Variants of a Nanobody Against the Molybdopterin Synthase Sulfur Carrier Subunit

The target is the molybdopterin synthase sulfur carrier subunit from Thripinae, possibly one domain of it.

Target sequence: MPDAVELPPPQQQQQEEGGRLVAEAGEGAGAGAVSLRVLLFAGARELAGTAEGVLTGVPARTDAAHLLGRVTEAFSLGAMAGSFILALNHDYVMPGDRVRVRDGDELAVIPPLSGG

The binder is a nanobody, numbered sequentially along the chain shown.

Starting nanobody: QVQLQESGGGLVQAGGSLRLSCAASGRTSSIYNIGWFRQAPGKEREFVATIKWIGGRTYYTDSVKGRFTISRDNAKNTVYLQMNSLKPDDTAVYYCAASDVIITGSFPDEDFDYWGQGTQVTVSS

In silico complex, binder last:
Amino acid sequence: MPDAVELPPPQQQQQEEGGRLVAEAGEGAGAGAVSLRVLLFAGARELAGTAEGVLTGVPARTDAAHLLGRVTEAFSLGAMAGSFILALNHDYVMPGDRVRVRDGDELAVIPPLSGG
Amino acid sequence: QVQLQESGGGLVQAGGSLRLSCAASGRTSSIYNIGWFRQAPGKEREFVATIKWIGGRTYYTDSVKGRFTISRDNAKNTVYLQMNSLKPDDTAVYYCAASDVIITGSFPDEDFDYWGQGTQVTVSS
């Protein structure tokens, strides 16, 4: 029988992840900040001038709107603002979604298909 | 603010089937992922299966693929784990868990915010 005191660990584990008490970057970077691999397809690749890059300093718990803004700014995607879709680790995320991200997660920038 | 209640655990012979239920109540509109973990005696709690609350995409740990099916009932805010071809190694306390963020890639238990009290599944030889 599981120990009742092990129910549920989430907040405590998040606090321990907050090794931010010992983290040198506790000032601006924030404990739990992660780096994402960014993949750019089609028109986004053309605008950015690259097929992939890295987005650093991302909060471990954030929302798709934040990711959208960060990617748009970091990769100069303003000309197609609001028209691309994000996928996190192959799962589409919508602007209102809250998400958990980890170091090395893959964020795909997927423009709409041209109207056929 | 989300409450989870498991049911359906019990004793079953190897090769048998069992269906677990997890009823969600409270602010269920905040749930993005819901699923199942299990903890066998002397082992760490491990991920079993999860389903996205919207869209219904499912994910399974390798050891249960093809034997377990996670599903949901839209009308009842309930998620099910149909467990077929049960093995003694499936013996564990099964916990329903839910997250108010989208989780992808991997499903560590630290990323799930809400937990049920657990239901025992015992598979006899």
């Amino acid at each position: 029988m599981p120990d009742a005191v092990e129910l549920p660990p989430p907040q405590q584990q998040q606090q321990e992840e907050g090794g931010r008490l010992v983290a040198e970057a506790g000032e601006g970077a924030g404990a739990g900040a992660v780096s994402l691999r960014v993949l750019l397809f089609a028109g986004a690749r053309e605008l950015a001038g690259t097929a992939e890059g890295v987005l650093t300093g991302v909060p471990a718990r954030t929302d798709a709107a934040h990711l959208l803004g960060r990617v748009t700014e970091a990769f100069s995607l303003g000309a197609m603002a609001g028209s691309f879709i994000l996928a996190l680790n192959h799962d589409y995320v919508m602007p209102g979604d809250r998400v958990r991200v980890r170091d090395g997660d893959e964020l795909a920038v997927i423009p709409p298909l041209s109207g056929g | 603010q989300v409450q989870l209640q498991e049911s359906g655990g019990g004793l079953v012979q190897a090769g048998g089937s069992l269906r677990l239920s997890c009823a969600a109540s409270g602010r269920t509109s905040s749930i993005y992922n819901i699923g199942w973990f299990r903890q066998a005696p002397g082992k760490e709690r491990e991920f079993v299966a999860t389903i996205k609350w919207i869209g219904g995409r499912t994910y399974y740990t390798d050891s249960v693929k093809g034997r377990f099916t996670i599903s949901r009932d839209n009308a009842k805010n309930t998620v099910y784990l149909q467990m077929n071809s049960l093995k003694p190694d499936d013996t564990a306390v099964y916990y329903c868990a839910a997250s108010d963020v989208i989780i992808t890639g991997s499903f560590p238990d630290e990323d799930f915010d809400y937990w049920g009290q657990g239901t025992q599944v015992t598979v006899s030889s």

All structures and effects on binding described here were computed from modelled interfaces; none was measured by experiment. Each mutant is compared with the reference, meaning the best design so far, which at first is the starting nanobody.

The first mutant carries D100W and E110Y, both in CDR3, and is predicted to impair binding. In the reference, the binder's Asp100 forms salt bridges with the target's Arg61 and Arg98, and its backbone hydrogen-bonds to Arg98. Trp100 keeps only the backbone hydrogen bond. Tyr110 makes slight contact with Arg61 and Arg100, where Glu110 had no steady contact, and the whole binder shifts. The likely reason is charge: a neutral indole cannot replace a carboxylate between two arginines. The reference stays as it was.

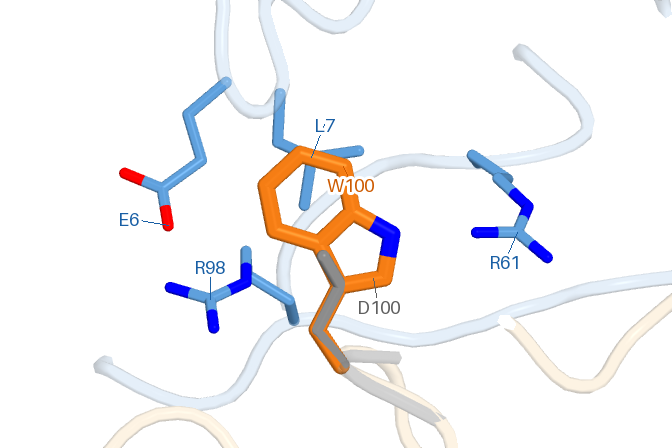
Close-up of D100W, with the old side chain in gray, the new one in orange and the target's Arg61 and Arg98 among the residues in blue. These views use one predicted model apiece and draw its polar contacts as dashes; the description keeps to bonds found in a majority of the models.

The second mutant combines K52R and R57K in CDR2 with S106P in CDR3, and its predicted binding is about the same as the reference's. Arg52 forms a salt bridge with the target's Asp91, which Lys52 only grazes. Lys57 keeps the salt bridge that Arg57 makes with Asp91 but loses the hydrogen bond to the backbone of His90. Pro106 gives up Ser106's backbone hydrogen bond to Arg102. The binder shifts, and small gains in CDR3 accompany losses at Tyr32 and Thr104. Gains and losses may simply offset each other, since positive charge still faces Asp91. None of these mutations is carried forward.

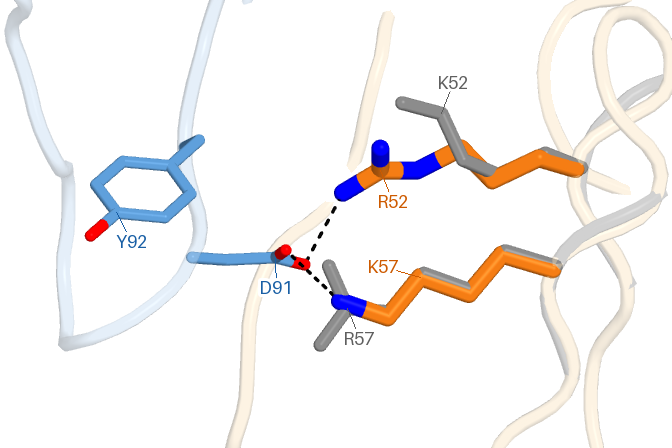
Close-up of K52R and R57K beside the target's Asp91 and Tyr92.

The third mutant brings together Y32F in CDR1, I54R in CDR2 and I102V in CDR3, and it is predicted to improve binding. Phe32 still lies against the target's Asp97 and Arg98 but loses the hydrogen bond that Tyr32 makes to the backbone of Arg98. Val102 retains every contact of Ile102: packing against Asp97 and Val99, and backbone hydrogen bonds with Arg98 and Arg100. The clear gain is at position 54, where isoleucine has no steady contact. Arg54 reaches Met94, hydrogen-bonds to the backbone of Pro95 and forms a salt bridge with Asp97. That new charge pairing probably helps, though the three mutations are not separated. All three enter the reference.

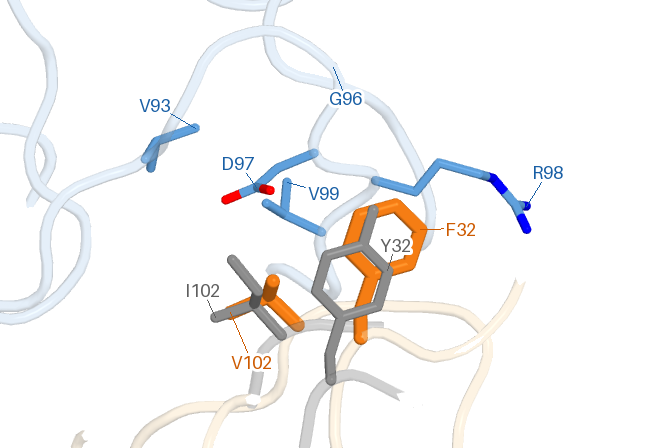
Close-up of Y32F and I102V near the target's Asp97, Arg98 and Val99.

With T104N and E110Q, both in CDR3, the next mutant is predicted to impair binding. Thr104 in the reference hydrogen-bonds to the target's Asn89, rests against Asp91, and makes a backbone hydrogen bond to Arg102. Asn104 keeps the contact with Asp91 and the backbone bond to Arg102, and adds contacts with Leu88 and Asn89. Yet Arg57 loses its hydrogen bond to His90, and Lys52 and Val102 each lose some packing. Gln110 no longer meets Arg61, which Glu110 touched lightly. The larger, more polar asparagine may disturb its surroundings more than its new bonds repay. The reference is unchanged.

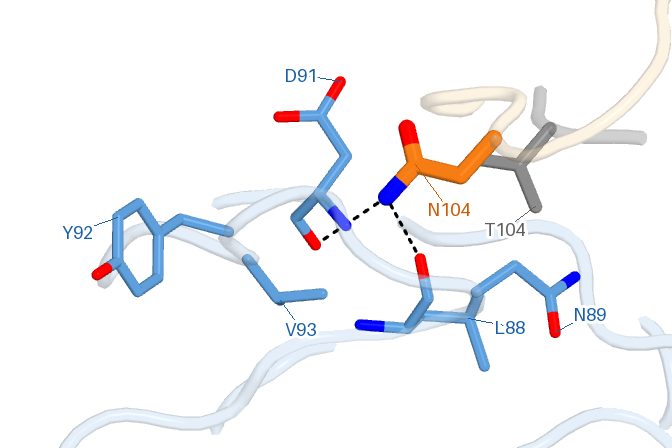
Close-up of T104N beside the target's Leu88, Asn89 and Asp91.

D100E and D109E, again in CDR3, make a mutant that is predicted to improve binding. Glu100 keeps the salt bridge with the target's Arg98, but those that Asp100 makes with Arg61, and its backbone hydrogen bond to Arg98, are no longer seen. Position 109 has no steady contact with the target either way. Elsewhere, Arg57 now packs against Asp91. The negative charge at position 100 is preserved, but the listed contacts do not explain why the mutant gains, and the two mutations cannot be told apart. Both are carried forward.

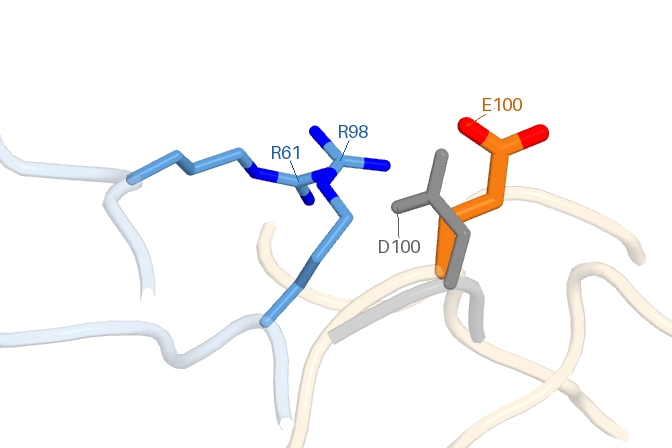
Close-up of D100E between the target's Arg61 and Arg98.

The next mutant joins F32P in CDR1, R57Y in CDR2 and F107R in CDR3, and binding is predicted to be severely impaired: the model no longer places the binder reliably on the target. In the reference, Phe32 lies against the target's Asp97 and Arg98, and Arg57 forms a salt bridge with Asp91, while Phe107 has no steady contact. Proline removes an aromatic ring and tyrosine removes a positive charge, so either could contribute to the failure. Which mutation is responsible remains open. The reference stands.

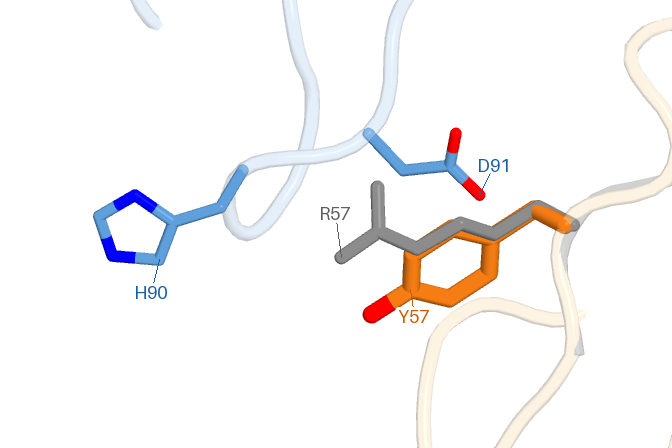
Close-up of R57Y near the target's His90 and Asp91, with the mutant laid onto the earlier design's pose.

K52R in CDR2 and P108L in CDR3 give a mutant whose predicted binding is about equal to the reference's. Lys52 now forms a salt bridge with the target's Asp91. Arg52 instead pairs with Asp97 and hydrogen-bonds to the backbone of Tyr92. Leu108 touches Arg102 as lightly as Pro108 does, and Asp111 loses its packing against Arg100. One acidic partner is exchanged for another at position 52, which would fit the lack of net change. Neither mutation is kept.

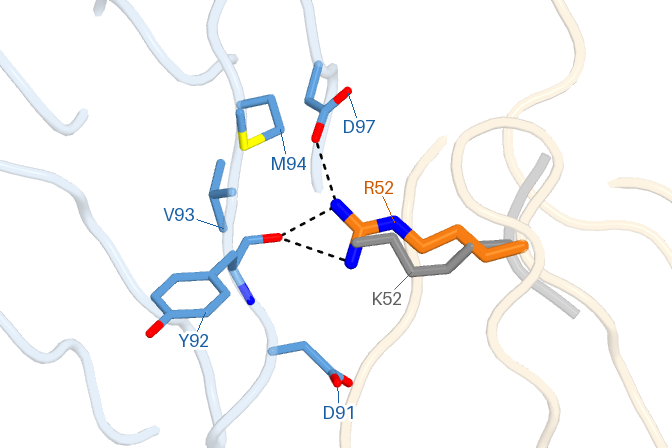
Close-up of K52R with the target's Asp91, Tyr92 and Asp97.

R57Y in CDR2 is next paired with D113W in CDR3, and this mutant is predicted to impair binding drastically, again with no dependable placement on the target. The reference uses Arg57 to pair with the target's Asp91, and Asp113 to pair with Arg61. Both replacements are neutral and aromatic, so two opposite-charge pairings are at risk at once. That is a plausible cause, though the model offers no trustworthy contacts to confirm it. The reference remains in place.

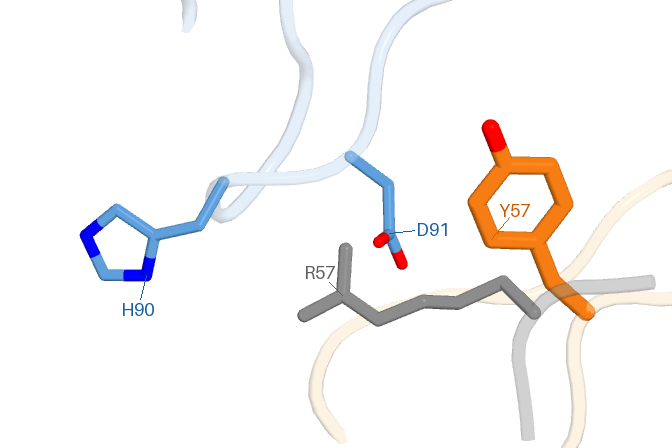
Close-up of R57Y near the target's His90 and Asp91.

Two CDR2 mutations, K52R and G55T, make up the next mutant, and together they are predicted to improve binding. Lys52 has a single salt bridge, with the target's Asp91. Arg52 forms salt bridges with both Asp91 and Asp97, packs against Asp91, and hydrogen-bonds to the backbone of Tyr92. Thr55 packs against Met94, where Gly55 has no side chain to offer and no steady contact. Added charge pairing and added side-chain surface both fit the gain, but their shares are unknown. Both mutations join the reference.

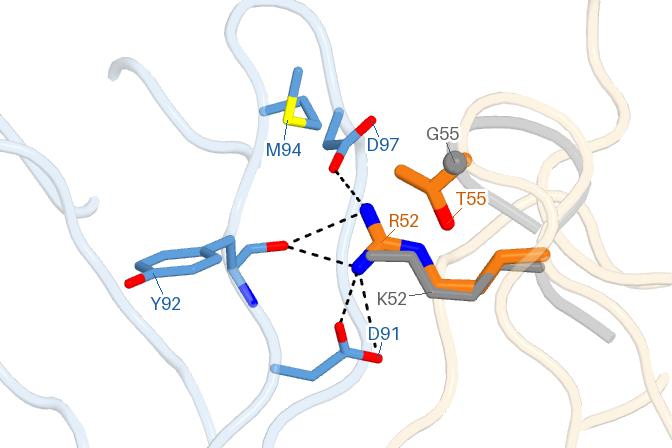
Close-up of K52R and G55T with the target's Asp91, Met94 and Asp97.

S106V and P108L, close together in CDR3, produce a mutant with essentially no predicted change in binding. Val106 grazes the target's Arg102 just as Ser106 does, and Leu108 packs against Arg102 just as Pro108 does. With the contacts preserved, a neutral result is unsurprising; the side chains at these two positions seem to have little specific work to do. The reference is retained.

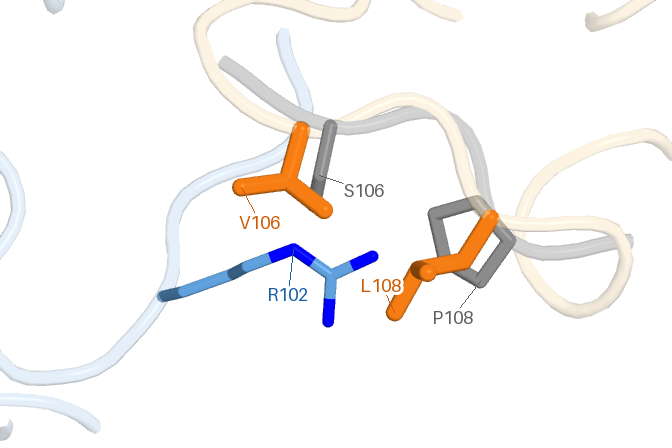
Close-up of S106V and P108L beside the target's Arg102.

The mutant with F32Y in CDR1 and D111N in CDR3 is predicted to impair binding strongly. Tyr32 keeps the packing of Phe32 against the target's Asp97 and Arg98. At position 111 the change is greater: Asp111 forms salt bridges with Arg100 and Arg102 and a backbone hydrogen bond to Arg61, whereas Asn111 retains only packing and a hydrogen bond with Arg100. Arg54 and Thr55 also lose contacts in CDR2, while Thr104 gains hydrogen bonds to Leu88 and Asn89. Loss of the negative charge at 111 is the likeliest cause, though F32Y may contribute. Neither mutation is adopted.

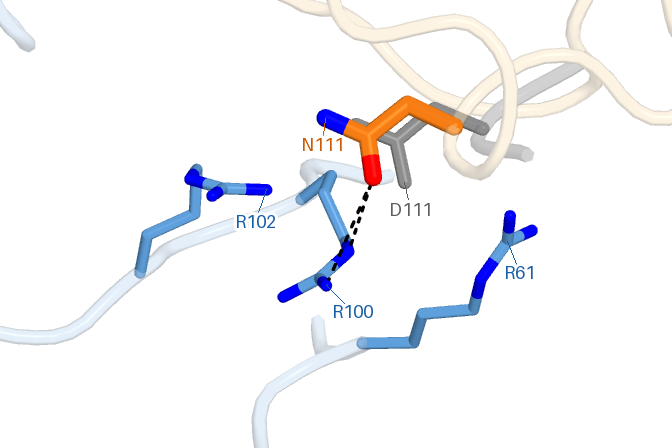
Close-up of D111N with the target's Arg61, Arg100 and Arg102.

N33T in CDR1 and S106V in CDR3 leave predicted binding about where it was. Position 33 has no steady contact with the target before or after. Val106 packs more firmly against Arg102 than Ser106, which only brushes it. This small nonpolar contact at a charged residue apparently adds little. The reference does not change.

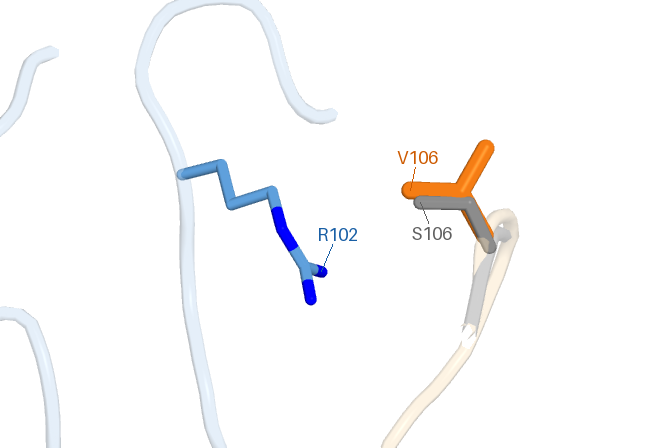
Close-up of S106V beside the target's Arg102.

S99A and F107V, both in CDR3, form a mutant that is predicted to impair binding severely. Ser99 touches the target's Arg61 only lightly, and Ala99 not at all; position 107 has no steady contact in either form. The larger changes lie elsewhere. Arg52 loses its packing and salt bridge with Asp91, and Val101 loses its packing against Arg61, while Glu110 gains a salt bridge with Arg102. The direct contacts of the mutated residues do not explain so large a loss, and an indirect effect is only a possibility. The reference is kept.

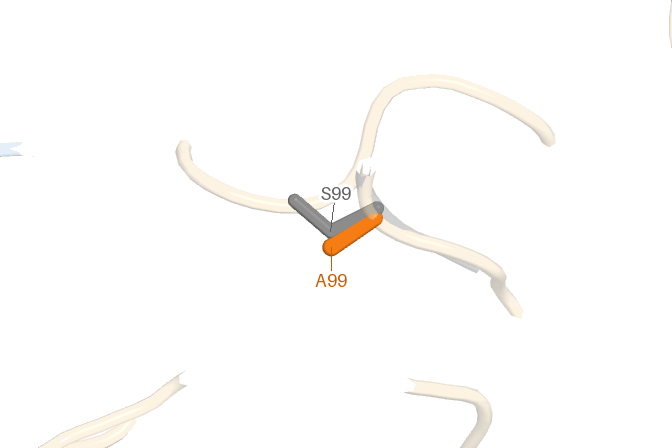
Close-up of S99A, with no target residue close enough to be drawn.

The next mutant has Y59M in CDR2 with S99G and S106A in CDR3, and a large loss of binding is predicted. Tyr59 hydrogen-bonds to the target's Asp91, but Met59 has no steady contact. Gly99 and Ala106 give up the light touches that the serines make with Arg61 and Arg102, and Arg52 loses its packing against Asp91. Methionine's side chain cannot supply the hydrogen bond of tyrosine's hydroxyl, a probable part of the loss, though the mutations are not separated. None is carried forward.

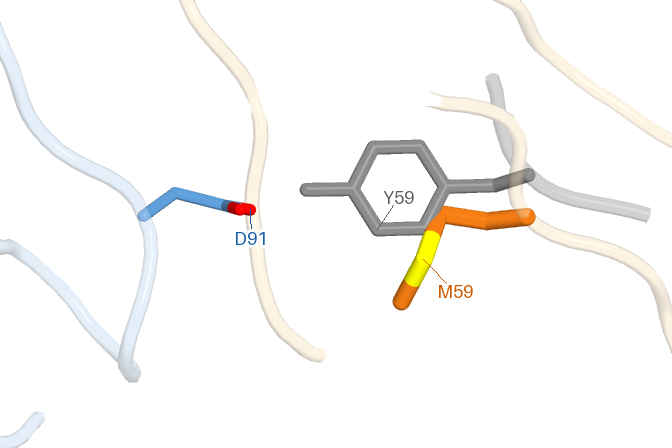
Close-up of Y59M beside the target's Asp91.

F32D in CDR1, joined by I103M and E110I in CDR3, gives a mutant that is predicted to impair binding greatly. Phe32 packs against the target's Asp97 and Arg98. Asp32 forms a salt bridge with Arg98 but also brings a negative charge close to Asp97. Met103 packs against Arg100, Ile110 loses a light contact with Arg61, and Val102 no longer packs against Val99. Repulsion between the two aspartates may outweigh the new salt bridge, although the other mutations could share the blame. The reference holds.

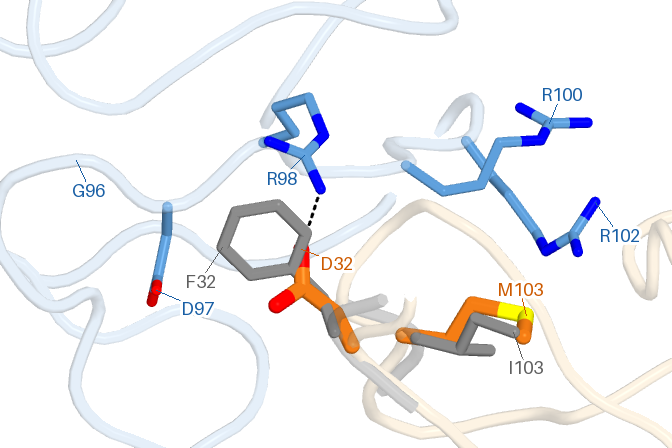
Close-up of F32D and I103M near the target's Asp97, Arg98 and Arg100.

T104A and D113E, both in CDR3, yield a mutant for which a strong loss of binding is predicted. Thr104 hydrogen-bonds to the target's Asn89, packs against Asp91 and makes a backbone hydrogen bond to Arg102. Ala104 instead packs against Leu88 and makes a backbone hydrogen bond to Asn89. Glu113 preserves Asp113's salt bridge with Arg61. Packing by Arg52 and Val101 is also reduced. Alanine lacks the hydroxyl of threonine, which probably matters here, but the longer acid at 113 is not cleared. The reference is unaltered.

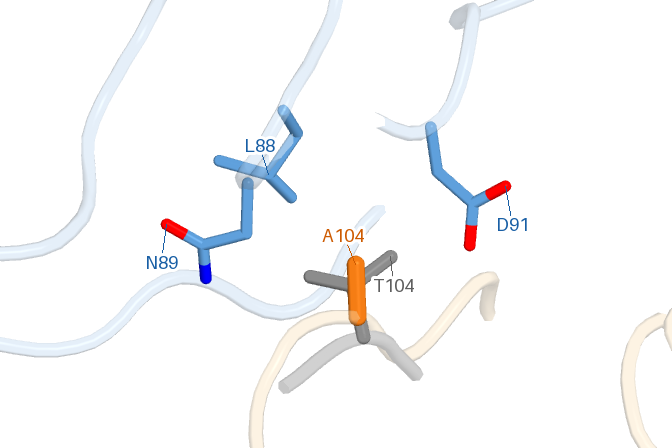
Close-up of T104A beside the target's Leu88, Asn89 and Asp91.

V102I and D113Y, also in CDR3, combine in a mutant that is predicted to impair binding heavily. Ile102 reproduces all of Val102's contacts with the target's Asp97, Val99, Arg98 and Arg100. Tyr113, however, has no steady contact, so Asp113's salt bridge with Arg61 is gone. The binder shifts, and Phe32, Arg54 and Thr55 each lose a contact. The missing charge at 113 is the more visible defect, but the pairing does not prove it the cause. Neither mutation is taken up.

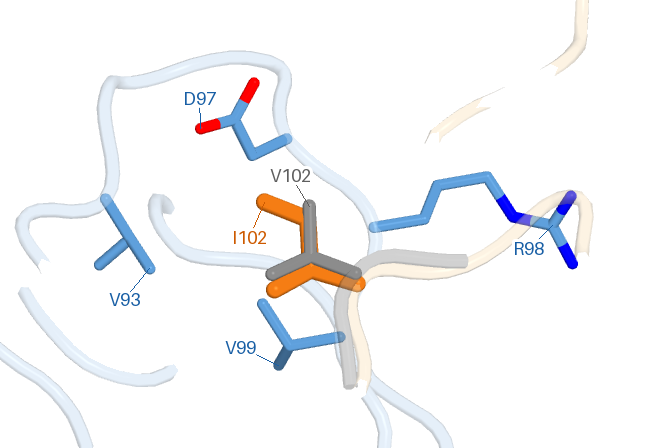
Close-up of V102I near the target's Asp97, Arg98 and Val99.

The last mutant pairs R52Y in CDR2 with T104G in CDR3, and its binding is predicted to be gravely impaired, with the binder's position on the target left uncertain. Arg52 in the reference forms salt bridges with the target's Asp91 and Asp97, and Thr104 bonds to Asn89 and Arg102. Tyrosine cannot replace arginine's positive charge, and glycine has no side chain with which to reach Asn89. Either loss could matter. The reference therefore remains the design that gained K52R and G55T.

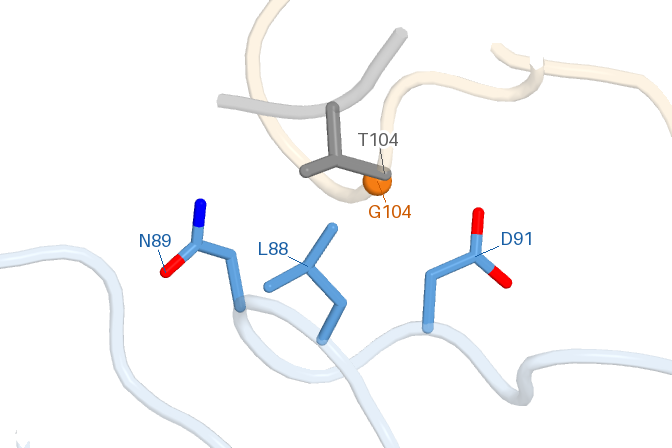
Close-up of T104G beside the target's Leu88, Asn89 and Asp91.

That reference is the best design overall, predicted to bind far better than the starting nanobody. It carries Y32F, K52R, I54R, G55T, D100E, I102V and D109E.

Final nanobody: QVQLQESGGGLVQAGGSLRLSCAASGRTSSIFNIGWFRQAPGKEREFVATIRWRTGRTYYTDSVKGRFTISRDNAKNTVYLQMNSLKPDDTAVYYCAASEVVITGSFPEEDFDYWGQGTQVTVSS

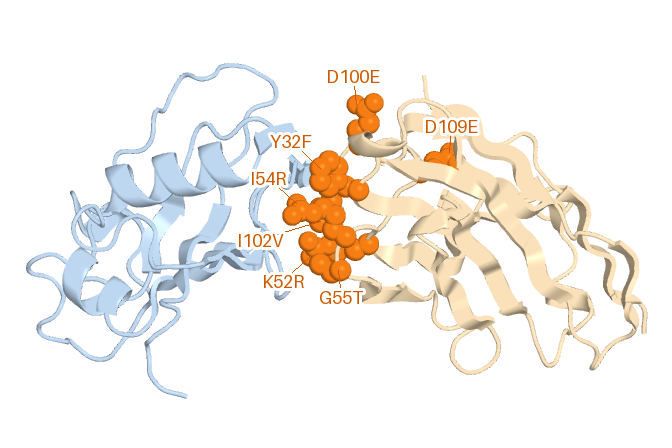
The whole final complex, with the target in pale blue, the binder in pale orange and the side chains that differ from the start as orange spheres.

The predictions favor a binder that matches the target's charges. Asp91 and Asp97 call for positive side chains from CDR2. Arginine at 52 and 54 serves them in the final design, and lysine at 52 or 57 is tolerated in some settings; tyrosine at 57 appears in two failed mutants, and at 52 in one. Tyr59 adds a hydrogen bond to Asp91, and Thr55 a contact with Met94.

The target's arginines, at 61, 98, 100 and 102, call for acids from CDR3. Positions 100, 111 and 113 carry them, and neutral replacements at all three accompany losses. Acid length may matter too: glutamate sits in an improved mutant at 100 but in a failed one at 113.

Position 32 favors an aromatic ring against Asp97 and Arg98; proline and aspartate there both occur in failed mutants. A small branched nonpolar residue suits 102, where valine and isoleucine make the same contacts. Threonine is the best choice seen at 104, since asparagine, alanine and glycine all come with losses. Positions 106 and 108 are more forgiving, while 99 and 107 deserve caution for reasons the contacts do not show. Most of these mutations were combined, so each lesson is a preference to test, not a settled rule.